# Tuning an antibody against a TOBE domain protein, swap by swap

The target is a TOBE domain-containing protein from Streptomyces radicis: MSYGVARTGNGWHITALNGVGVGQLVLDDRIRLRVGSHEIELRPPGAELVEGAVEGAGEGAAVAVELGMAPGLLRRVVAGVRVLDEGVLRVGFADGARLAAPSAAERVAWSLAVRGTAFFAPRPGGGLTVRLLN

The starting binder is an antibody Fv: VH: QVQLQESGPGLVKPSETLSLTCTVSGSSLDWYDVHWVRQPPGKGLEGLGVIDDDGDTYYNSALMSRVTISKDNSKSQVSLKMSSLTAADTAVYYCARSLGSGTPRVWGQGTTVTVSS VL: DIQMTQSPSSLSASLGDRVTISCSASQGISNKINWYQQKPDGTVKLLIYYTKNRQSGVPSRFSGSGSGTDYTLTISSLQPEDIATYYCQQSYEYPVTFGGGTKLEIK

Co-folded model of the target and the binder:
Amino acid sequence: MSYGVARTGNGWHITALNGVGVGQLVLDDRIRLRVGSHEIELRPPGAELVEGAVEGAGEGAAVAVELGMAPGLLRRVVAGVRVLDEGVLRVGFADGARLAAPSAAERVAWSLAVRGTAFFAPRPGGGLTVRLLN
Amino acid sequence: QVQLQESGPGLVKPSETLSLTCTVSGSSLDWYDVHWVRQPPGKGLEGLGVIDDDGDTYYNSALMSRVTISKDNSKSQVSLKMSSLTAADTAVYYCARSLGSGTPRVWGQGTTVTVSS
Amino acid sequence: DIQMTQSPSSLSASLGDRVTISCSASQGISNKINWYQQKPDGTVKLLIYYTKNRQSGVPSRFSGSGSGTDYTLTISSLQPEDIATYYCQQSYEYPVTFGGGTKLEIK
Repeated sequence: MSYGVARTGNGWHITALNGVGVGQLVLDDRIRLRVGSHEIELRPPGAELVEGAVEGAGEGAAVAVELGMAPGLLRRVVAGVRVLDEGVLRVGFADGARLAAPSAAERVAWSLAVRGTAFFAPRPGGGLTVRLLN
Repeated sequence: QVQLQESGPGLVKPSETLSLTCTVSGSSLDWYDVHWVRQPPGKGLEGLGVIDDDGDTYYNSALMSRVTISKDNSKSQVSLKMSSLTAADTAVYYCARSLGSGTPRVWGQGTTVTVSS
Repeated sequence: DIQMTQSPSSLSASLGDRVTISCSASQGISNKINWYQQKPDGTVKLLIYYTKNRQSGVPSRFSGSGSGTDYTLTISSLQPEDIATYYCQQSYEYPVTFGGGTKLEIK
């Protein structure tokens, strides 16, 4: 793995979080997932979780990621993170679950801090703010 | 339901090129990496390569000169081509998908390919 | 590519026995190892991912452990339906690679 953040044709691959579990949650009016020294912040509403397909069944229905369900994210291992240019965060978990957080029309709905490397956040209404360190 | 289904010819001649297709139903490919894995008769599983969600490919180093993996997201299909076939390429061929790095979780049933004159 | 060495290649055990299967990687893989069961009909199922996490629906008698280069799959009490071939697989880097397999039979 190189520096853990790589530009793609339509966004960013974030590998710095791969293999690291959600070790801490900080819950107030937002949901902050501590993944090692990195942090994913979600500001409900908007983000959804889909449980992965199991033997003989399809994927689960999309479930809103709200404060009440957020403890279910604890200890899940991150398998892949994508940030899209239109302001969508995608988090794949090693258990097969998927979390997607879209941009919101008039507020910042999420952010991703890759400690020492980069910060990502959607622009309200669409698009992406990227701050690379160094 | 998410299903992966391999299809292609069951019998091919030596020196020819194998073409297989993995069709994914019940889900798009947008999030997923797709792996090709084969198993010769009486032997173990051998990874051939993978195409990731962005379309980048990574091949088994022993086979990379003969193997090409490509995909068509609009058809939810992933293709395997393998050139210069020999009898040693006789195997059951599987596709499998993973989310993020490298855990093939959903597998196809496999398709048998025999390389014979 | 990372080489995965699996042992034993075959194993015969009695119902109720504790069975241990070993897998060694040619380099450290940071716990990014998975275990699969292949039934005699050829069906491949994920059992354990990232060393010790059981896939949904997998009985609790299956467990995994290890670190660095050395990993194990354990079946705590062998059942008739466990007749299968078991494979380890590393997820540390692409392309993913598999161990040679362990064919498990019941005496």

HC and LC mark the binder's heavy and light chains, each numbered sequentially. Every structure and binding effect here is computed rather than measured.

The site centers on target strands carrying A79, R82, R90 and R98, bordered by loops that include E59 and A94. At the start, the HC's binding loops (CDRs) lie against these strands, while the LC meets the target around V77 and A94.

## 1. LC Y50I

Does LC Y50I improve binding to the target? No, it is a predicted regression. In CDR-L2, the tyrosine rests against target V77 and A94, whereas isoleucine only grazes them. These small nonpolar residues probably need the ring's reach and broad face.

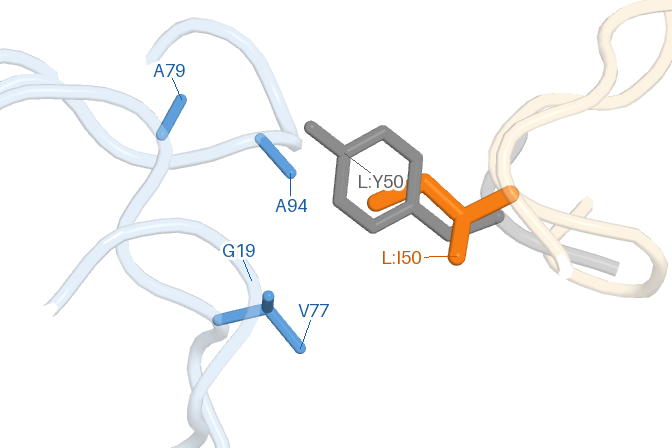
LC Y50I near target V77 and A94, with the old side chain in gray, the new one in orange and target residues in blue. The close-ups each come from a single predicted structure, whose polar contacts are dashed; some don't hold up in repeat predictions, and the text doesn't count them.

## 2. HC Y32N

Is the HC Y32N variant going to bind worse? Yes, far worse in the prediction. This CDR-H1 tyrosine hydrogen-bonds to target E59 and R98. Asparagine may be too short to do the same, but its placement is too uncertain to tell.

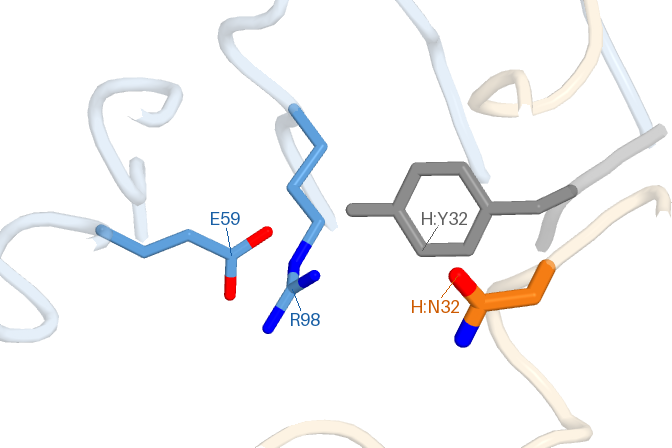
HC Y32N with target E59 and R98.

## 3. LC K32S

Does LC K32S strengthen the binder's hold? No, predicted binding gets weaker. The CDR-L1 lysine brushes target N18 and G19, while serine makes no lasting contact. HC D54 gains a hydrogen bond to target T8, but HC Y32 loses its bond to target R98, so part of the cost may be indirect.

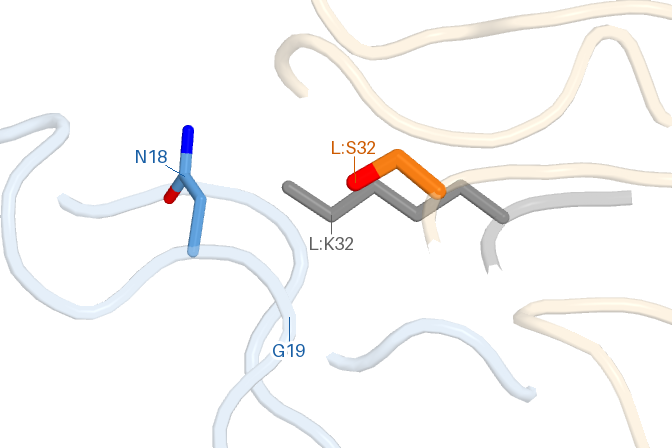
LC K32S with target N18 and G19.

## 4. HC Y32W and LC Q55N

Can HC Y32W with LC Q55N be regarded as beneficial? No, the pair is predicted to be detrimental. Tryptophan lies against target R98 but gives up tyrosine's hydrogen bonds to it and to target E59. LC position 55, in CDR-L2, has no stable contact either way. The missing hydroxyl is a plausible cause, though the swaps are not separated.

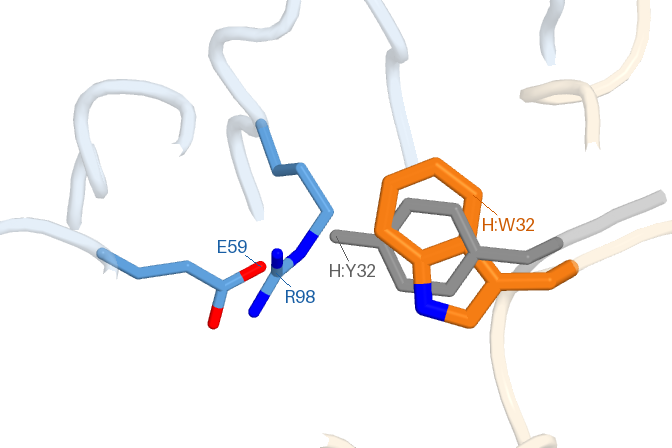
HC Y32W with target E59 and R98.

## 5. LC K32H

Imagine a binder that differs from the best design so far only by LC K32H. How would its affinity compare? It is predicted to be higher, and the swap is kept. Where lysine skimmed target N18 and G19, histidine settles against target Y3, plausibly because one ring suits another.

HC W31, D52 and D54 also gain contacts with target L99, H13 and T8, respectively. HC Y32 loses its bond to target E59, which appears dispensable here.

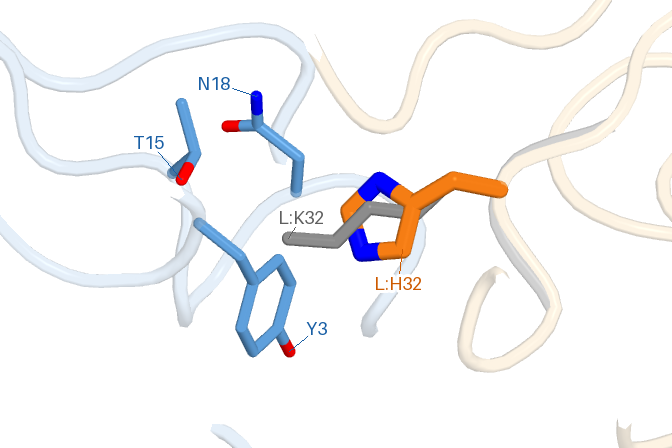
LC K32H with target Y3, T15 and N18, the old binder laid onto the new pose.

## 6. HC D53F

Does HC D53F compromise binding relative to the best design so far? Yes, severely, according to the model. In CDR-H2, the aspartate forms a salt bridge with target R82 and a hydrogen bond with target H13. Phenylalanine touches both, plus target L84, but nonpolar packing seems a poor replacement for charge pairing. HC D30 also loses its salt bridge to target R90.

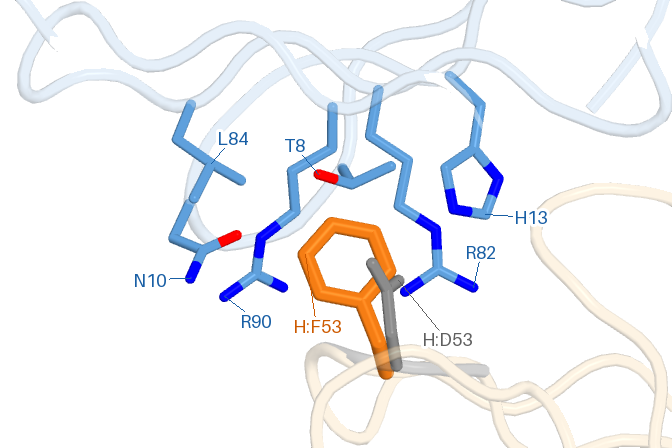
HC D53F among target H13, R82, L84 and R90.

## 7. HC D54Y and HC D56L

Do HC D54Y and D56L together represent an improvement? No, the computed result is a regression. These CDR-H2 aspartates hydrogen-bond to a target loop, D54 to T8 and N10, and D56 to the G9 backbone. Tyrosine merely leans on target G9 and N10, and leucine loses touch. The loop may prefer small polar partners, although either swap could be responsible.

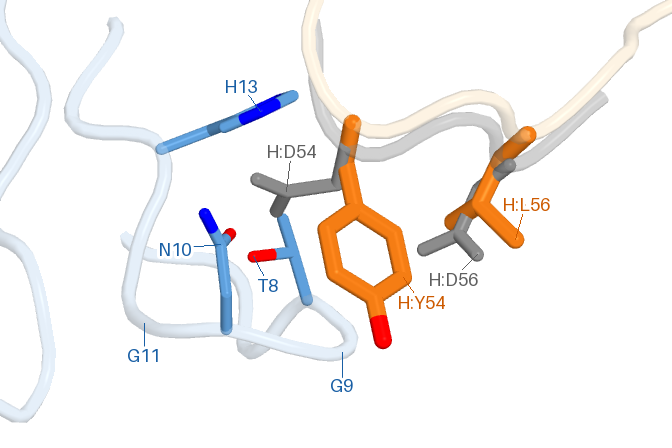
HC D54Y and D56L beside target T8, G9 and N10.

## 8. LC Y94A

Will the LC Y94A variant bind worse? Yes, it is predicted to be much worse. Neither residue at this CDR-L3 position contacts the target consistently, so direct contacts don't explain it. HC D30, D52 and D56 all lose interactions, suggesting that the larger side chain helps support the neighboring HC loops.

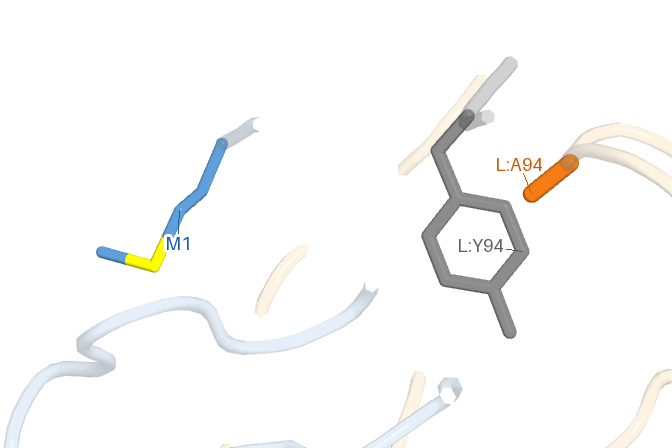
LC Y94A with target M1.

## 9. HC D53L

Does HC D53L tighten the hold on the target? No, modelled binding gets far weaker. Leucine is close to aspartate in size but cannot form its salt bridge to target R82 or its hydrogen bond to target H13. That is the likely cause, though the model cannot place the leucine reliably.

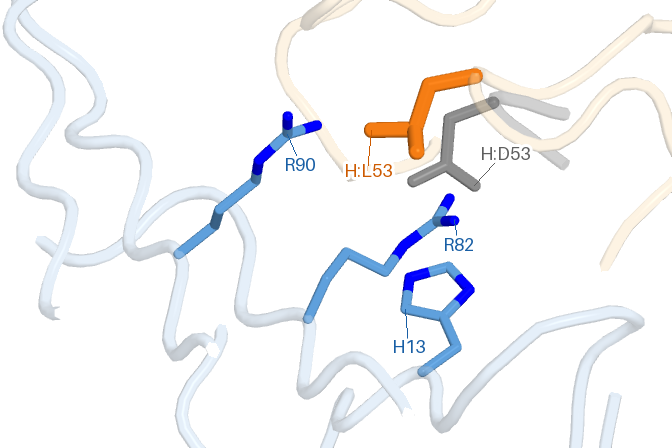
HC D53L with target H13, R82 and R90.

## 10. HC D53S

Is HC D53S beneficial for engaging the target? No, it is predicted to be detrimental, though less so than phenylalanine or leucine. Serine hydrogen-bonds to target R82 but loses the salt bridge and the bond to target H13. Polarity apparently preserves part of what the negative charge provides.

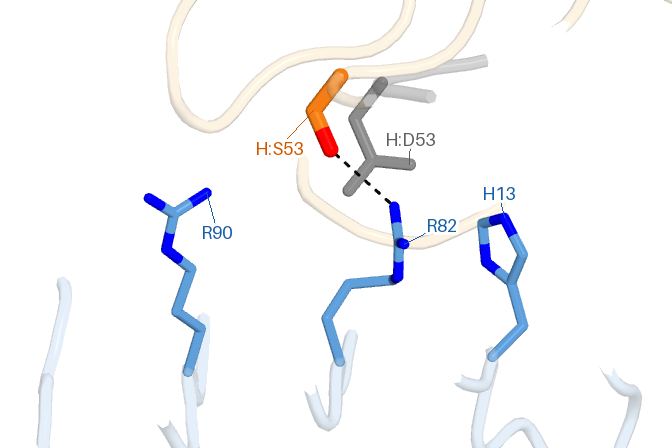
HC D53S with target H13, R82 and R90.

## 11. HC D30R

Suppose the only change is HC D30R. How would affinity compare? It is expected to be far lower. The CDR-H1 aspartate pairs with target R90, while arginine makes only glancing contact with target E48. HC D52 and D53 lose packing too. A positive charge probably sits badly beside this arginine-rich surface.

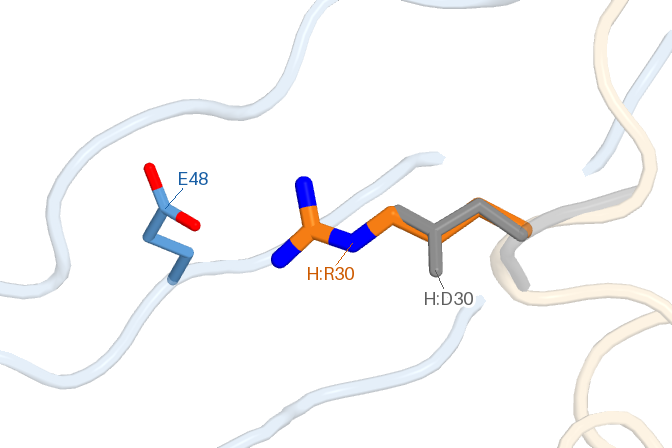
HC D30R with target E48, the old binder laid onto the new pose.

## 12. LC E93K

Does LC E93K compromise binding? Yes, in the prediction it does. Both glutamate and lysine at this CDR-L3 position hardly reach target M1, so local contacts offer little explanation. The salt bridge from HC D30 to target R90 disappears, which may reflect a wider shift.

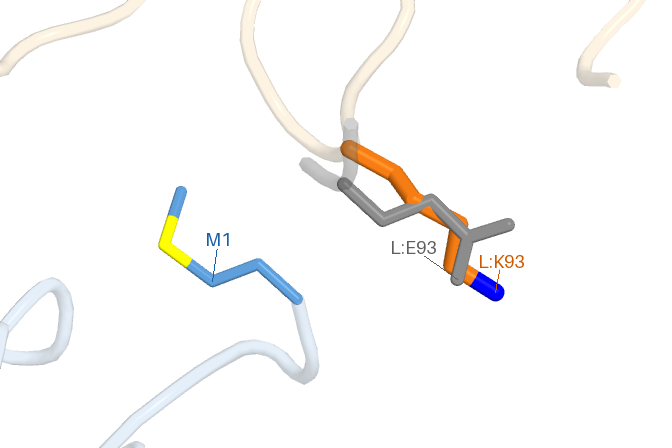
LC E93K with target M1.

## 13. LC S30R

Is the LC S30R variant an improvement? Yes, a predicted improvement, and it joins LC K32H in the best design so far. The CDR-L1 serine has no lasting contact, but arginine reaches target Y3, and its flat, charged tip is well suited to an aromatic ring. LC H32 also picks up target T15.

HC D30 loses its salt bridge to target R90 here too, so that loss alone need not make a variant worse.

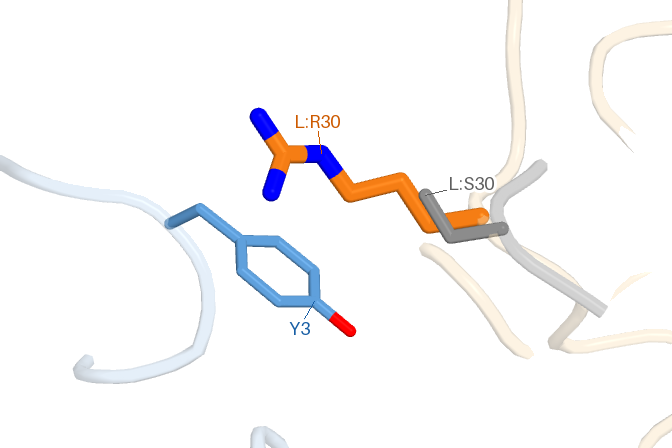
LC S30R with target Y3.

## 14. HC D54S and HC S101D

Is the variant with HC D54S and S101D going to bind worse? No, it is predicted to bind better, and both swaps carry forward. At HC position 54, serine stays against target N10 but drops the hydrogen bonds to target T8 and N10. In CDR-H3, serine 101 bonds to the target A79 backbone; aspartate holds it backbone to backbone and adds packing on target N18 and A79.

HC L99 now reaches target A79 as well. A snugger CDR-H3 could explain the gain, but neither swap is tested alone.

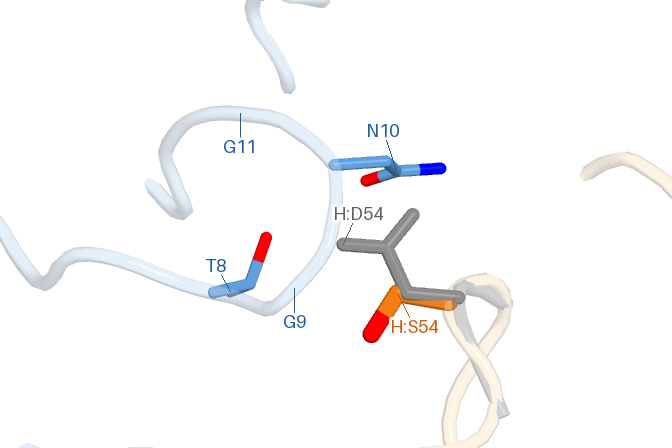
HC D54S beside target T8, G9 and N10.

## 15. HC Y32E and HC D52Q

Do HC Y32E and D52Q strengthen binding? No, the model has it weakening. Glutamate loses tyrosine's hydrogen bond to target R98 and only brushes target R82. In CDR-H2, glutamine turns aspartate's marginal contact with target H13 into a hydrogen bond, but HC W31 slips off target V91 and L99. Disruption of CDR-H1 may outweigh the new bond, though the two effects cannot be separated.

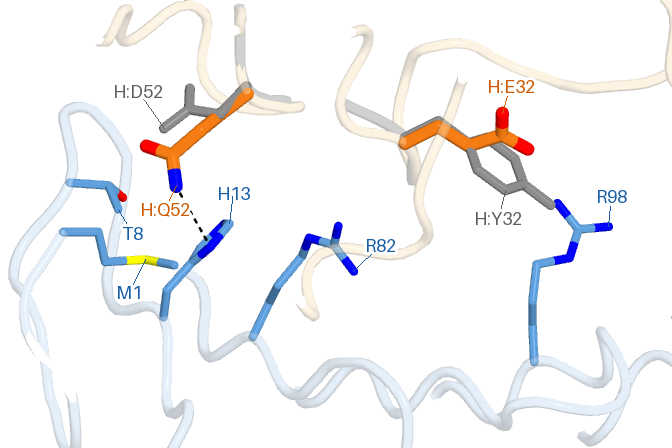
HC D52Q and Y32E with target H13, R82 and R98.

## 16. LC Y94I

Can LC Y94I be considered beneficial? No, it is predicted to be about neutral, and tyrosine stays. In the best design so far, LC Y94 packs against target M1 and bonds to it backbone to backbone. Isoleucine does both. Together with the alanine result, this suggests that bulk matters here more than an aromatic ring.

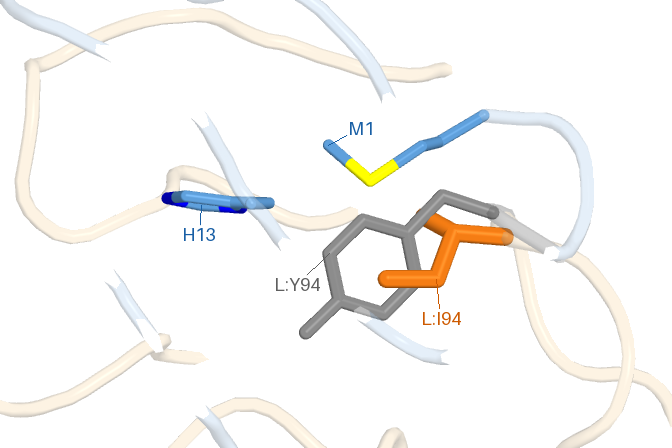
LC Y94I with target M1 and H13.

## 17. HC W31M and HC L99I

Picture the best design so far with HC W31M and L99I. How would its affinity compare? The predicted affinity is far lower. In CDR-H1, tryptophan spreads across target R90, V91, R98, L99 and A100. Methionine keeps only the arginines from that patch, adding a backbone hydrogen bond to target R82. In CDR-H3, isoleucine retains leucine's contacts with target A79, G92 and R98. Losing the broad ring is the likelier cause, although neither swap is isolated.

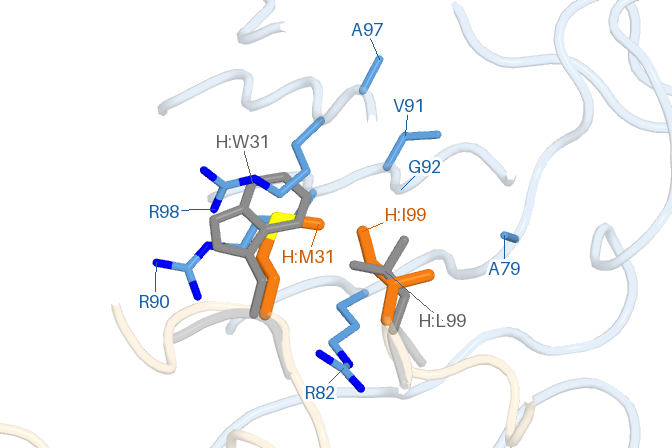
HC W31M and L99I among target A79, R82, R90, V91, G92 and R98.

## What this target wants

The best design overall is variant 14, which carries LC S30R, LC K32H, HC D54S and HC S101D. It is predicted to bind far better than the start, with a confidently modelled interface.

Its sequence is: VH: QVQLQESGPGLVKPSETLSLTCTVSGSSLDWYDVHWVRQPPGKGLEGLGVIDDSGDTYYNSALMSRVTISKDNSKSQVSLKMSSLTAADTAVYYCARSLGDGTPRVWGQGTTVTVSS VL: DIQMTQSPSSLSASLGDRVTISCSASQGIRNHINWYQQKPDGTVKLLIYYTKNRQSGVPSRFSGSGSGTDYTLTISSLQPEDIATYYCQQSYEYPVTFGGGTKLEIK

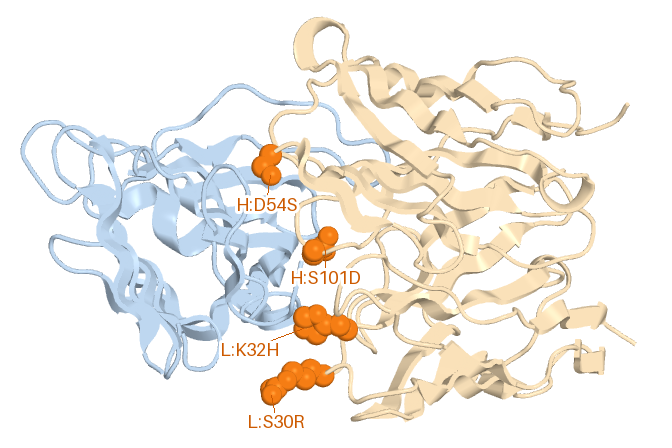
The whole final complex, with the target in pale blue, the binder in pale orange and side chains that differ from the start as orange spheres.

The predictions favor meeting the target's arginines with both rings and negative charge: a broad tryptophan at HC 31 against target R90 and R98, a tyrosine at HC 32 bonding to target R98, and an aspartate at HC 53 paired with target R82. Nearby, they favor small polar residues at HC 54 and 56, and CDR-H3 close against target A79, with the support for HC D101 coming only in combination with HC S54.

On the LC, they favor arginine at 30 and histidine at 32 to engage target Y3, tyrosine at 50, and a bulky side chain at 94. They count against nonpolar residues at HC 53, positive charge at HC 30 or LC 93, and trimming HC 32, LC 32 or LC 94 to small side chains.